# Reading a minibinder interface on a DjlA domain protein

The target is the Co-chaperone DjlA N-terminal domain-containing protein from Flavobacteriales.

Target sequence: MKSEQANWTKSELQTYILLLCANADSIETEEEIGLIKTKTNKEIFDKMYQEFSADTEEESLEKIQDNLVELEYSHKELTELRREMFEVFFSDKKFSMMENTLDKILDNILY

Starting binder: SVEELEREVEELRRKAMREFRGLGVSDGDFEAFAEEAYRHYKEESGGADSEEEALRIALRALRALYIRGSLLLAIAEVALENR

Folding the sequences together gives this model.
Amino acid sequence: MKSEQANWTKSELQTYILLLCANADSIETEEEIGLIKTKTNKEIFDKMYQEFSADTEEESLEKIQDNLVELEYSHKELTELRREMFEVFFSDKKFSMMENTLDKILDNILY
Amino acid sequence: SVEELEREVEELRRKAMREFRGLGVSDGDFEAFAEEAYRHYKEESGGADSEEEALRIALRALRALYIRGSLLLAIAEVALENR
Repeated sequence: MKSEQANWTKSELQTYILLLCANADSIETEEEIGLIKTKTNKEIFDKMYQEFSADTEEESLEKIQDNLVELEYSHKELTELRREMFEVFFSDKKFSMMENTLDKILDNILY
Repeated sequence: SVEELEREVEELRRKAMREFRGLGVSDGDFEAFAEEAYRHYKEESGGADSEEEALRIALRALRALYIRGSLLLAIAEVALENR
């Protein structure tokens, strides 16, 4: 494949990541989609939603990994990205044990 | 079939567990997280009246863990490389 998936902006990557977060259990909700829309603009959302919808889970994870490396995130940017991901992942507190453990682990890594 | 679902569940369990190991999560804690997710989705579904229903709920729970583990591991790996 000669097409390149590592050409996203940070805003595009963030939107794509949050879409995967909202679909982690294969069911996206209007509430989760609305939350993502507040964090980006319509043009970026529509582009990334269309691409996400065509990708398999493995393709999505590969694209995310490649763009995270290419875009040279700062420590502060990674901390903010983690915070926004957790907002989507754990908004209803249904996985409180997992959230608490992962929060501690990532605090240690991101410091 | 039930046999196919069992294989899918086991494969996804191994993949998800591997991601959580990368984050430093013990296998015991992983299993506790998987049980927490399973109970949640079982309650959402109104219960599981057959082995097939239970396996589909388990698959949903493990996918939720796999995606979360994989994304957070990717972030963690970038953070560690930047040090």

Every structure and binding outcome here is computed rather than measured.

## Along the second and third helices

Problem: For predicted binding, is the Y41I+A76W variant an upgrade or a downgrade on the starting template?

Solution: A downgrade. On the binder's second helix, Tyr41 hydrogen-bonds to target Asp25 and lies against target Phe95, whereas isoleucine holds neither. On the third helix, Trp76 keeps alanine's contact with target Ile109 and adds Ile105. Losing the tyrosine may outweigh that gain, but the tryptophan's bulk could also be at fault.

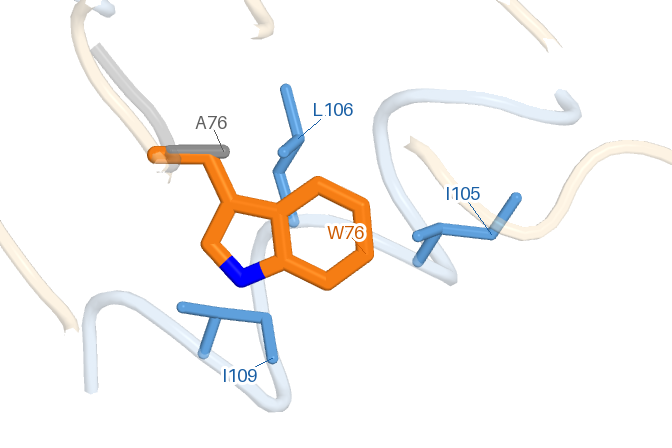
A76W, with the old side chain gray, the new one orange, and target Ile105, Leu106 and Ile109 blue. Here and below, any dashes link polar atoms that lie close in one sampled model; the description keeps to bonds found in a majority of the models.

Problem: Is A64S expected to make the binder stick better?

Solution: Yes, it improves predicted binding and becomes the template. Third-helix Ala64 only grazes target Ala24, Asp25 and Phe95, and serine is similarly peripheral. Nearby, binder Arg60 gains a hydrogen bond to the target's Asp25 backbone. A small hydroxyl may suit this partly polar loop, though serine's own contacts do not explain the gain.

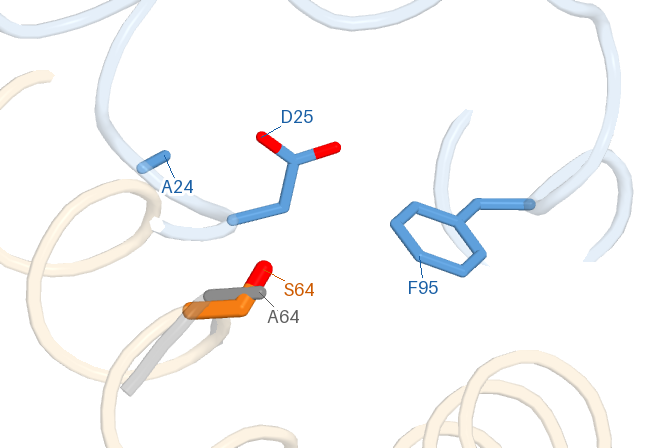
A64S beside target Ala24, Asp25 and Phe95.

Problem: Briefly, what does L72S do to modelled binding?

Solution: It has no real effect, so the template stays. Third-helix Leu72 rests on target Met85, Phe86, Phe89 and Leu106, a hydrophobic patch that serine hardly reaches. New contacts may compensate: binder Leu23 meets target Ile105, and binder Ile75 meets target Arg82.

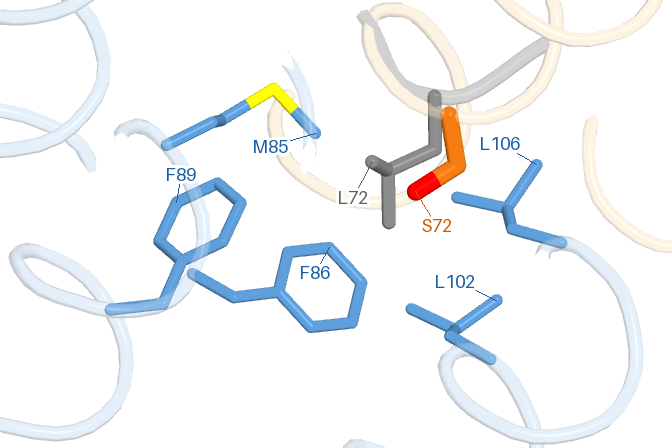
L72S facing target Met85, Phe86, Phe89, Leu102 and Leu106.

## The outer surface and the hydrophobic face

Problem: Is G24R bad news for predicted binding?

Solution: Neither good nor bad, and it is not kept. Gly24, in the loop after the binder's first helix, brushes target Ile105. Arginine also brushes target Ile109, but neither offers its charge a partner.

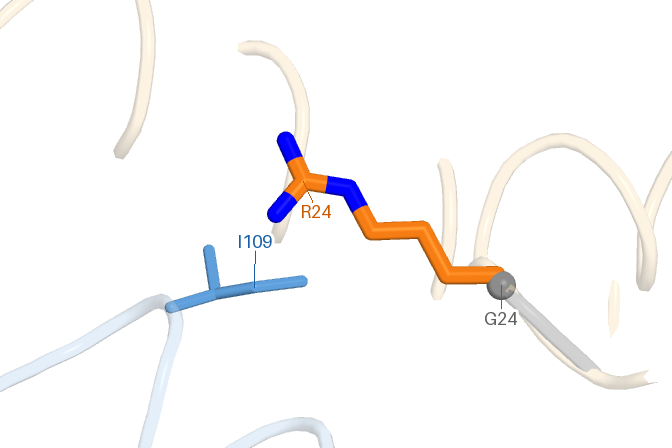
G24R near target Ile109.

Problem: What is the computed effect of E6R on binding?

Solution: Neutral. Neither side chain at this first-helix position makes lasting contact with the target, which probably explains why reversing the charge matters so little. The template keeps Glu6.

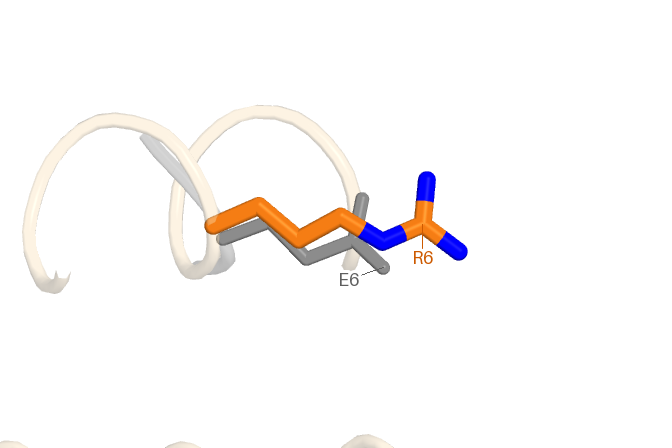
E6R, with no target residue close enough to draw.

Problem: Suppose F20V+L72M were present. Would we predict a poorer binder?

Solution: Yes, a poorer one. First-helix Phe20 covers target Met98 and Leu102, while valine scarcely reaches Met98. Binder Met72 keeps leucine's partners and adds target Leu102. The lost aromatic ring is the likelier cost, although neither mutation is tested alone. Both are dropped.

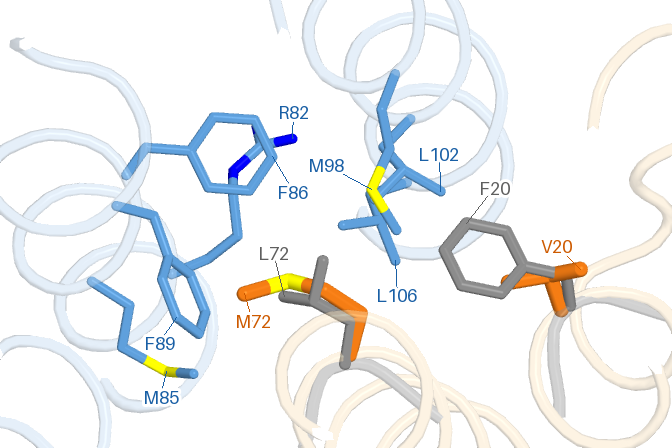
F20V+L72M among target Met85, Phe86, Phe89, Met98, Leu102 and Leu106.

Problem: Is D29E an upgrade or a downgrade for modelled binding?

Solution: Neither; it is a sideways move. Second-helix Asp29 has no stable target partner, and glutamate, with the same charge and one more carbon, finds none either. The template is unchanged.

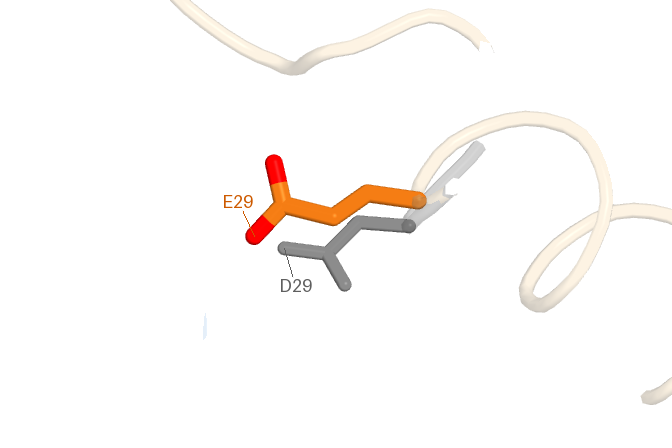
D29E, with no target residue near enough to show.

Problem: Would you expect L71W to make the binder hold on better?

Solution: No, it makes predicted binding far worse. Third-helix Leu71 nestles among target Leu20, Leu61, Ile64, Met85 and Phe89. With tryptophan, the binder cannot be placed reliably, so there are no new contacts to read. Presumably the pocket is too tight for an indole ring. Leucine stays.

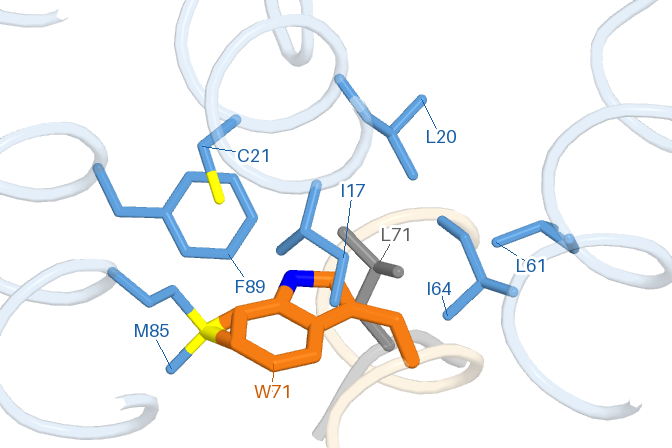
L71W amid target Leu20, Leu61, Ile64, Met85 and Phe89.

Problem: In brief, how does K15R affect predicted binding?

Solution: It makes no real difference. First-helix Lys15 only skims target Glu58 in this template, and arginine forms a salt bridge with it. Competition from water may leave that pairing worth little, and the mutation is not kept.

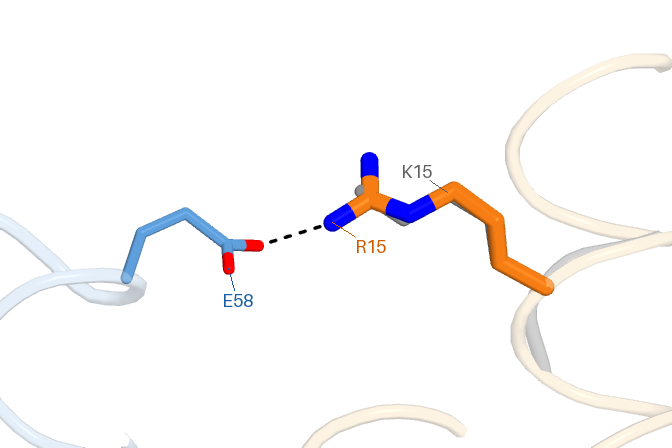
K15R beside target Glu58.

Problem: Does L23A+F33M spell bad news for computed binding?

Solution: Yes, very bad news. First-helix Leu23 lightly touches target Leu102, Ile105 and Leu106, and alanine grazes only Ile105. Second-helix Met33 keeps phenylalanine's target partners, Met97, Met98 and Thr101, but binder Phe20 loses target Met98. These shifts hardly explain so large a drop; the pair may also loosen the binder's own core. Neither is carried forward.

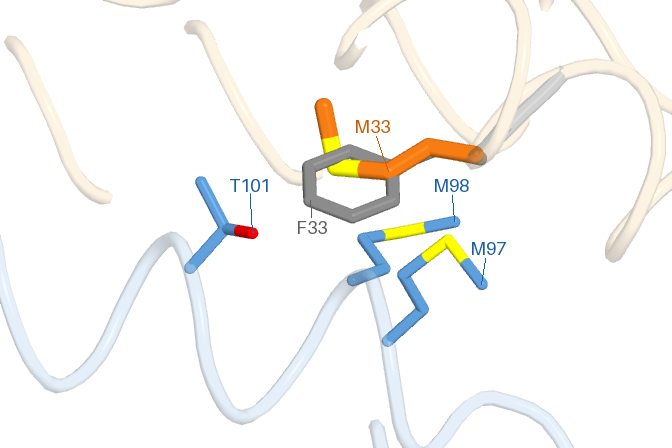
F33M against target Met97, Met98 and Thr101.

Problem: What is the predicted effect of L65Y on binding?

Solution: Negative, and strongly so. Third-helix Leu65 leans on target Met98, as does tyrosine. However, binder Glu36 loses its hydrogen bond to that methionine's backbone, and binder Leu72 loses target Phe89. The larger ring may push its surroundings out of position. The template keeps leucine.

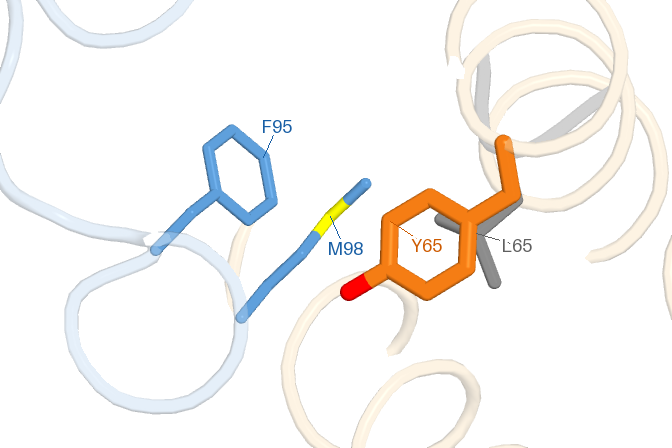
L65Y beside target Phe95 and Met98.

## The length of the third helix

Problem: Suppose the binder carried R60Y+L71V. Would its modelled binding be poorer?

Solution: Yes, poorer, so the template stands. Binder Tyr60 touches target Asp25 but gives up arginine's hydrogen bond to that residue's backbone, along with the complementary charge. Binder Val71 keeps target Met85 and finds Ile17, while losing Leu20, Leu61, Ile64 and Phe89. Valine probably underfills the pocket, though either mutation could contribute.

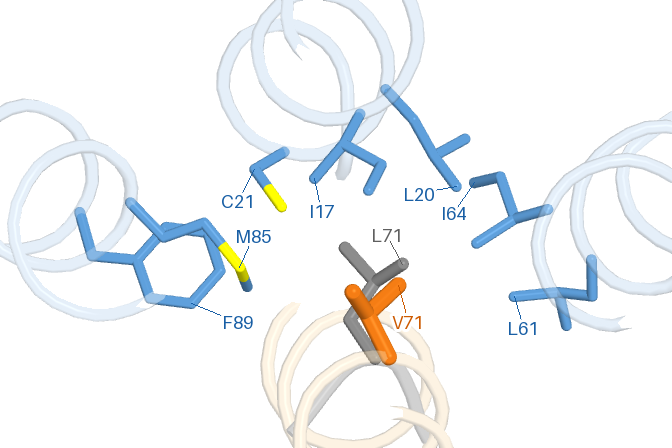
L71V among target Ile17, Leu20, Leu61, Ile64, Met85 and Phe89.

Problem: For predicted binding, is A76R an upgrade or a downgrade?

Solution: A downgrade, and it is set aside. Alanine and arginine both contact target Ile109, while neighbouring binder Ile75 loses target Leu78. A long, charged side chain seems a poor match for this hydrophobic spot.

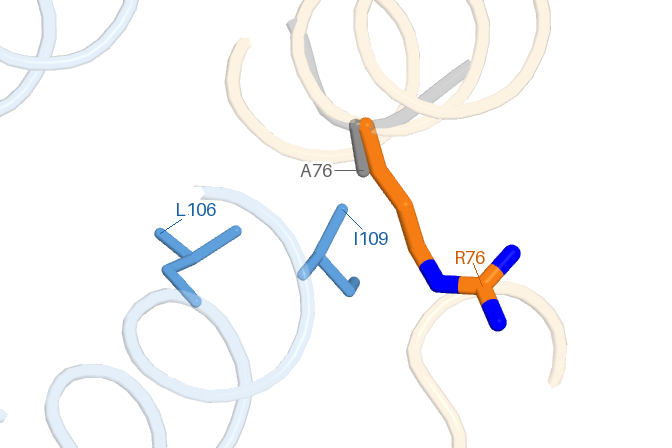
A76R near target Leu106 and Ile109.

Problem: In your view, does S70I make the modelled binder stick better?

Solution: No, it makes predicted binding worse. Both side chains meet target Leu61, but with isoleucine, binder Tyr66 slips off that leucine and binder Arg60 loses its hydrogen bond to target Asp25. The branched side chain may crowd the helix's fit, and serine stays.

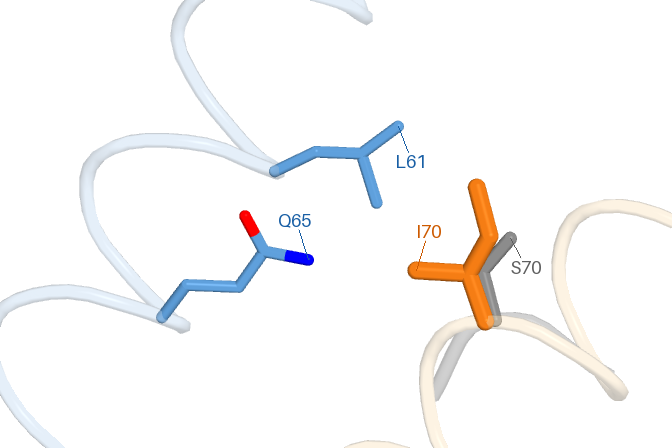
S70I beside target Leu61 and Gln65.

Problem: Briefly, what does E19P+R68M do to computed binding?

Solution: It improves it, and both mutations join A64S in the template. Binder Arg68 hydrogen-bonds to the target's Phe89 backbone and lies against Phe89, Phe95 and Met98. Methionine gives up that bond and settles against target Met85 and Phe89, perhaps sparing the cost of burying a charge. On the first helix, neither Glu19 nor Pro19 holds the target, but proline could reshape the helix, so the credit cannot be assigned.

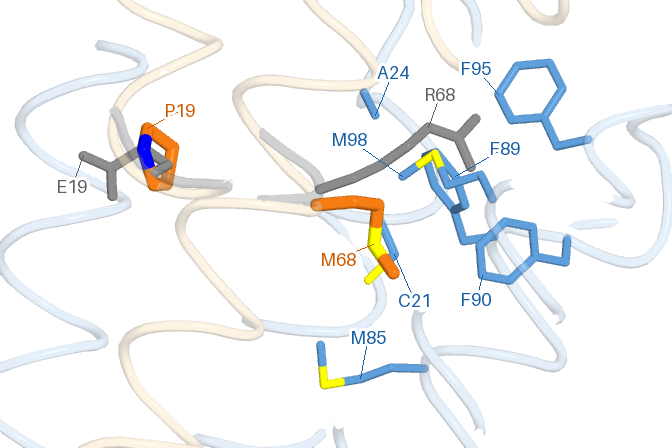
E19P+R68M, with target Met85, Phe89, Phe90, Phe95 and Met98.

## The second helix and the target's loop

Problem: Is E36Y+H40N bad news for predicted binding?

Solution: Yes, it is, and the pair is dropped. Binder Glu36 hydrogen-bonds to the backbone of target Ser96, Met97 and Met98, where a helix begins and exposed amides suit a carboxylate. Tyrosine hydrogen-bonds only to Ser96. Binder Asn40 keeps histidine's bond to the target's Lys94 backbone but loses Lys93 and Phe95. Either loss could matter, and a new salt bridge from binder Glu44 to target Lys94 does not rescue the variant.

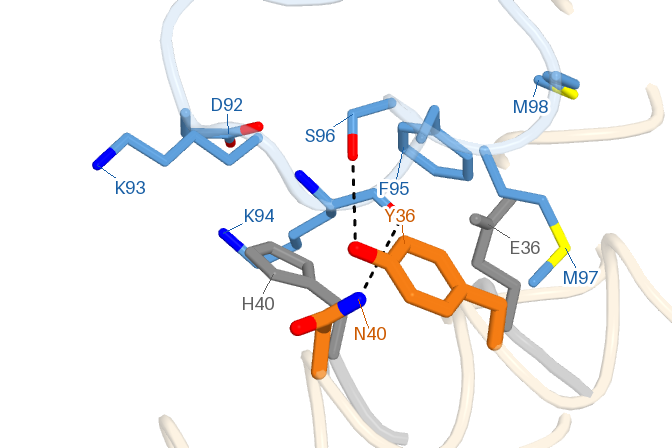
E36Y+H40N along the target stretch from Asp92 to Met98.

Problem: What is the expected effect of A32V on binding?

Solution: Neutral. Binder Ala32 already touches target Met97, and the larger valine finds no further partner. The template keeps alanine.

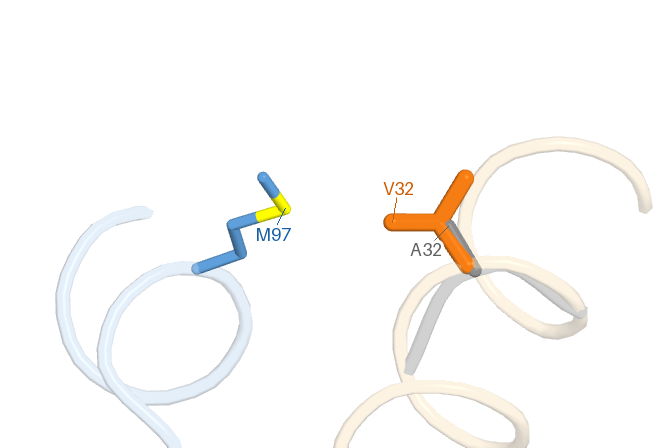
A32V beside target Met97.

## The whole interface

The best variant is A64S+E19P+R68M, predicted to bind far better than the start, with a confidently modelled interface.

Final sequence: SVEELEREVEELRRKAMRPFRGLGVSDGDFEAFAEEAYRHYKEESGGADSEEEALRIALRALRSLYIMGSLLLAIAEVALENR

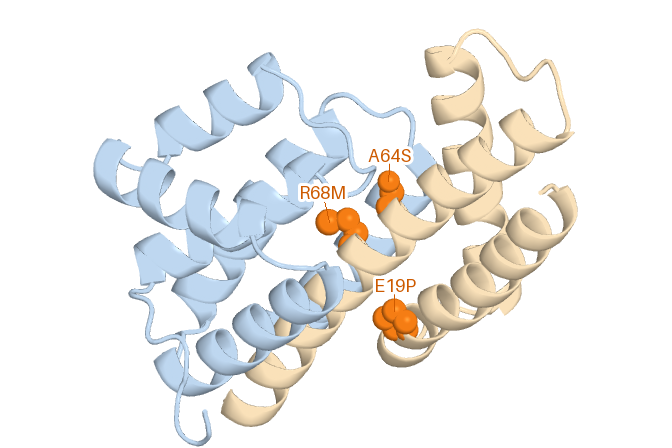
The final complex, with the target pale blue, the binder pale orange and the side chains changed from the start as orange spheres.

What does this target want from a binder? The predictions favor a third helix with closely fitted hydrophobic side chains: leucine at 71 for the pocket around target Leu20, Leu61 and Met85, and leucine at 65 against target Met98. Methionine at 68 is favored, at least alongside Pro19. Small residues suit the binder positions between them: Ser64, Ser70 and Ala76. Binder Leu72 is more forgiving than its contacts suggest.

On the binder's other helices, the favored designs keep Phe20, Leu23 and Phe33 along the target helix bearing Met98, Glu36 at that helix's start, and His40 and Tyr41 beside target Phe95. They also keep Arg60 on the third helix, facing target Asp25. The evidence for all of these comes from paired mutations.

The predictions argue most strongly against large aromatic rings at binder positions 65 and 71, and also against added bulk at 70 and 76. Changes to outlying charges offer little predicted gain.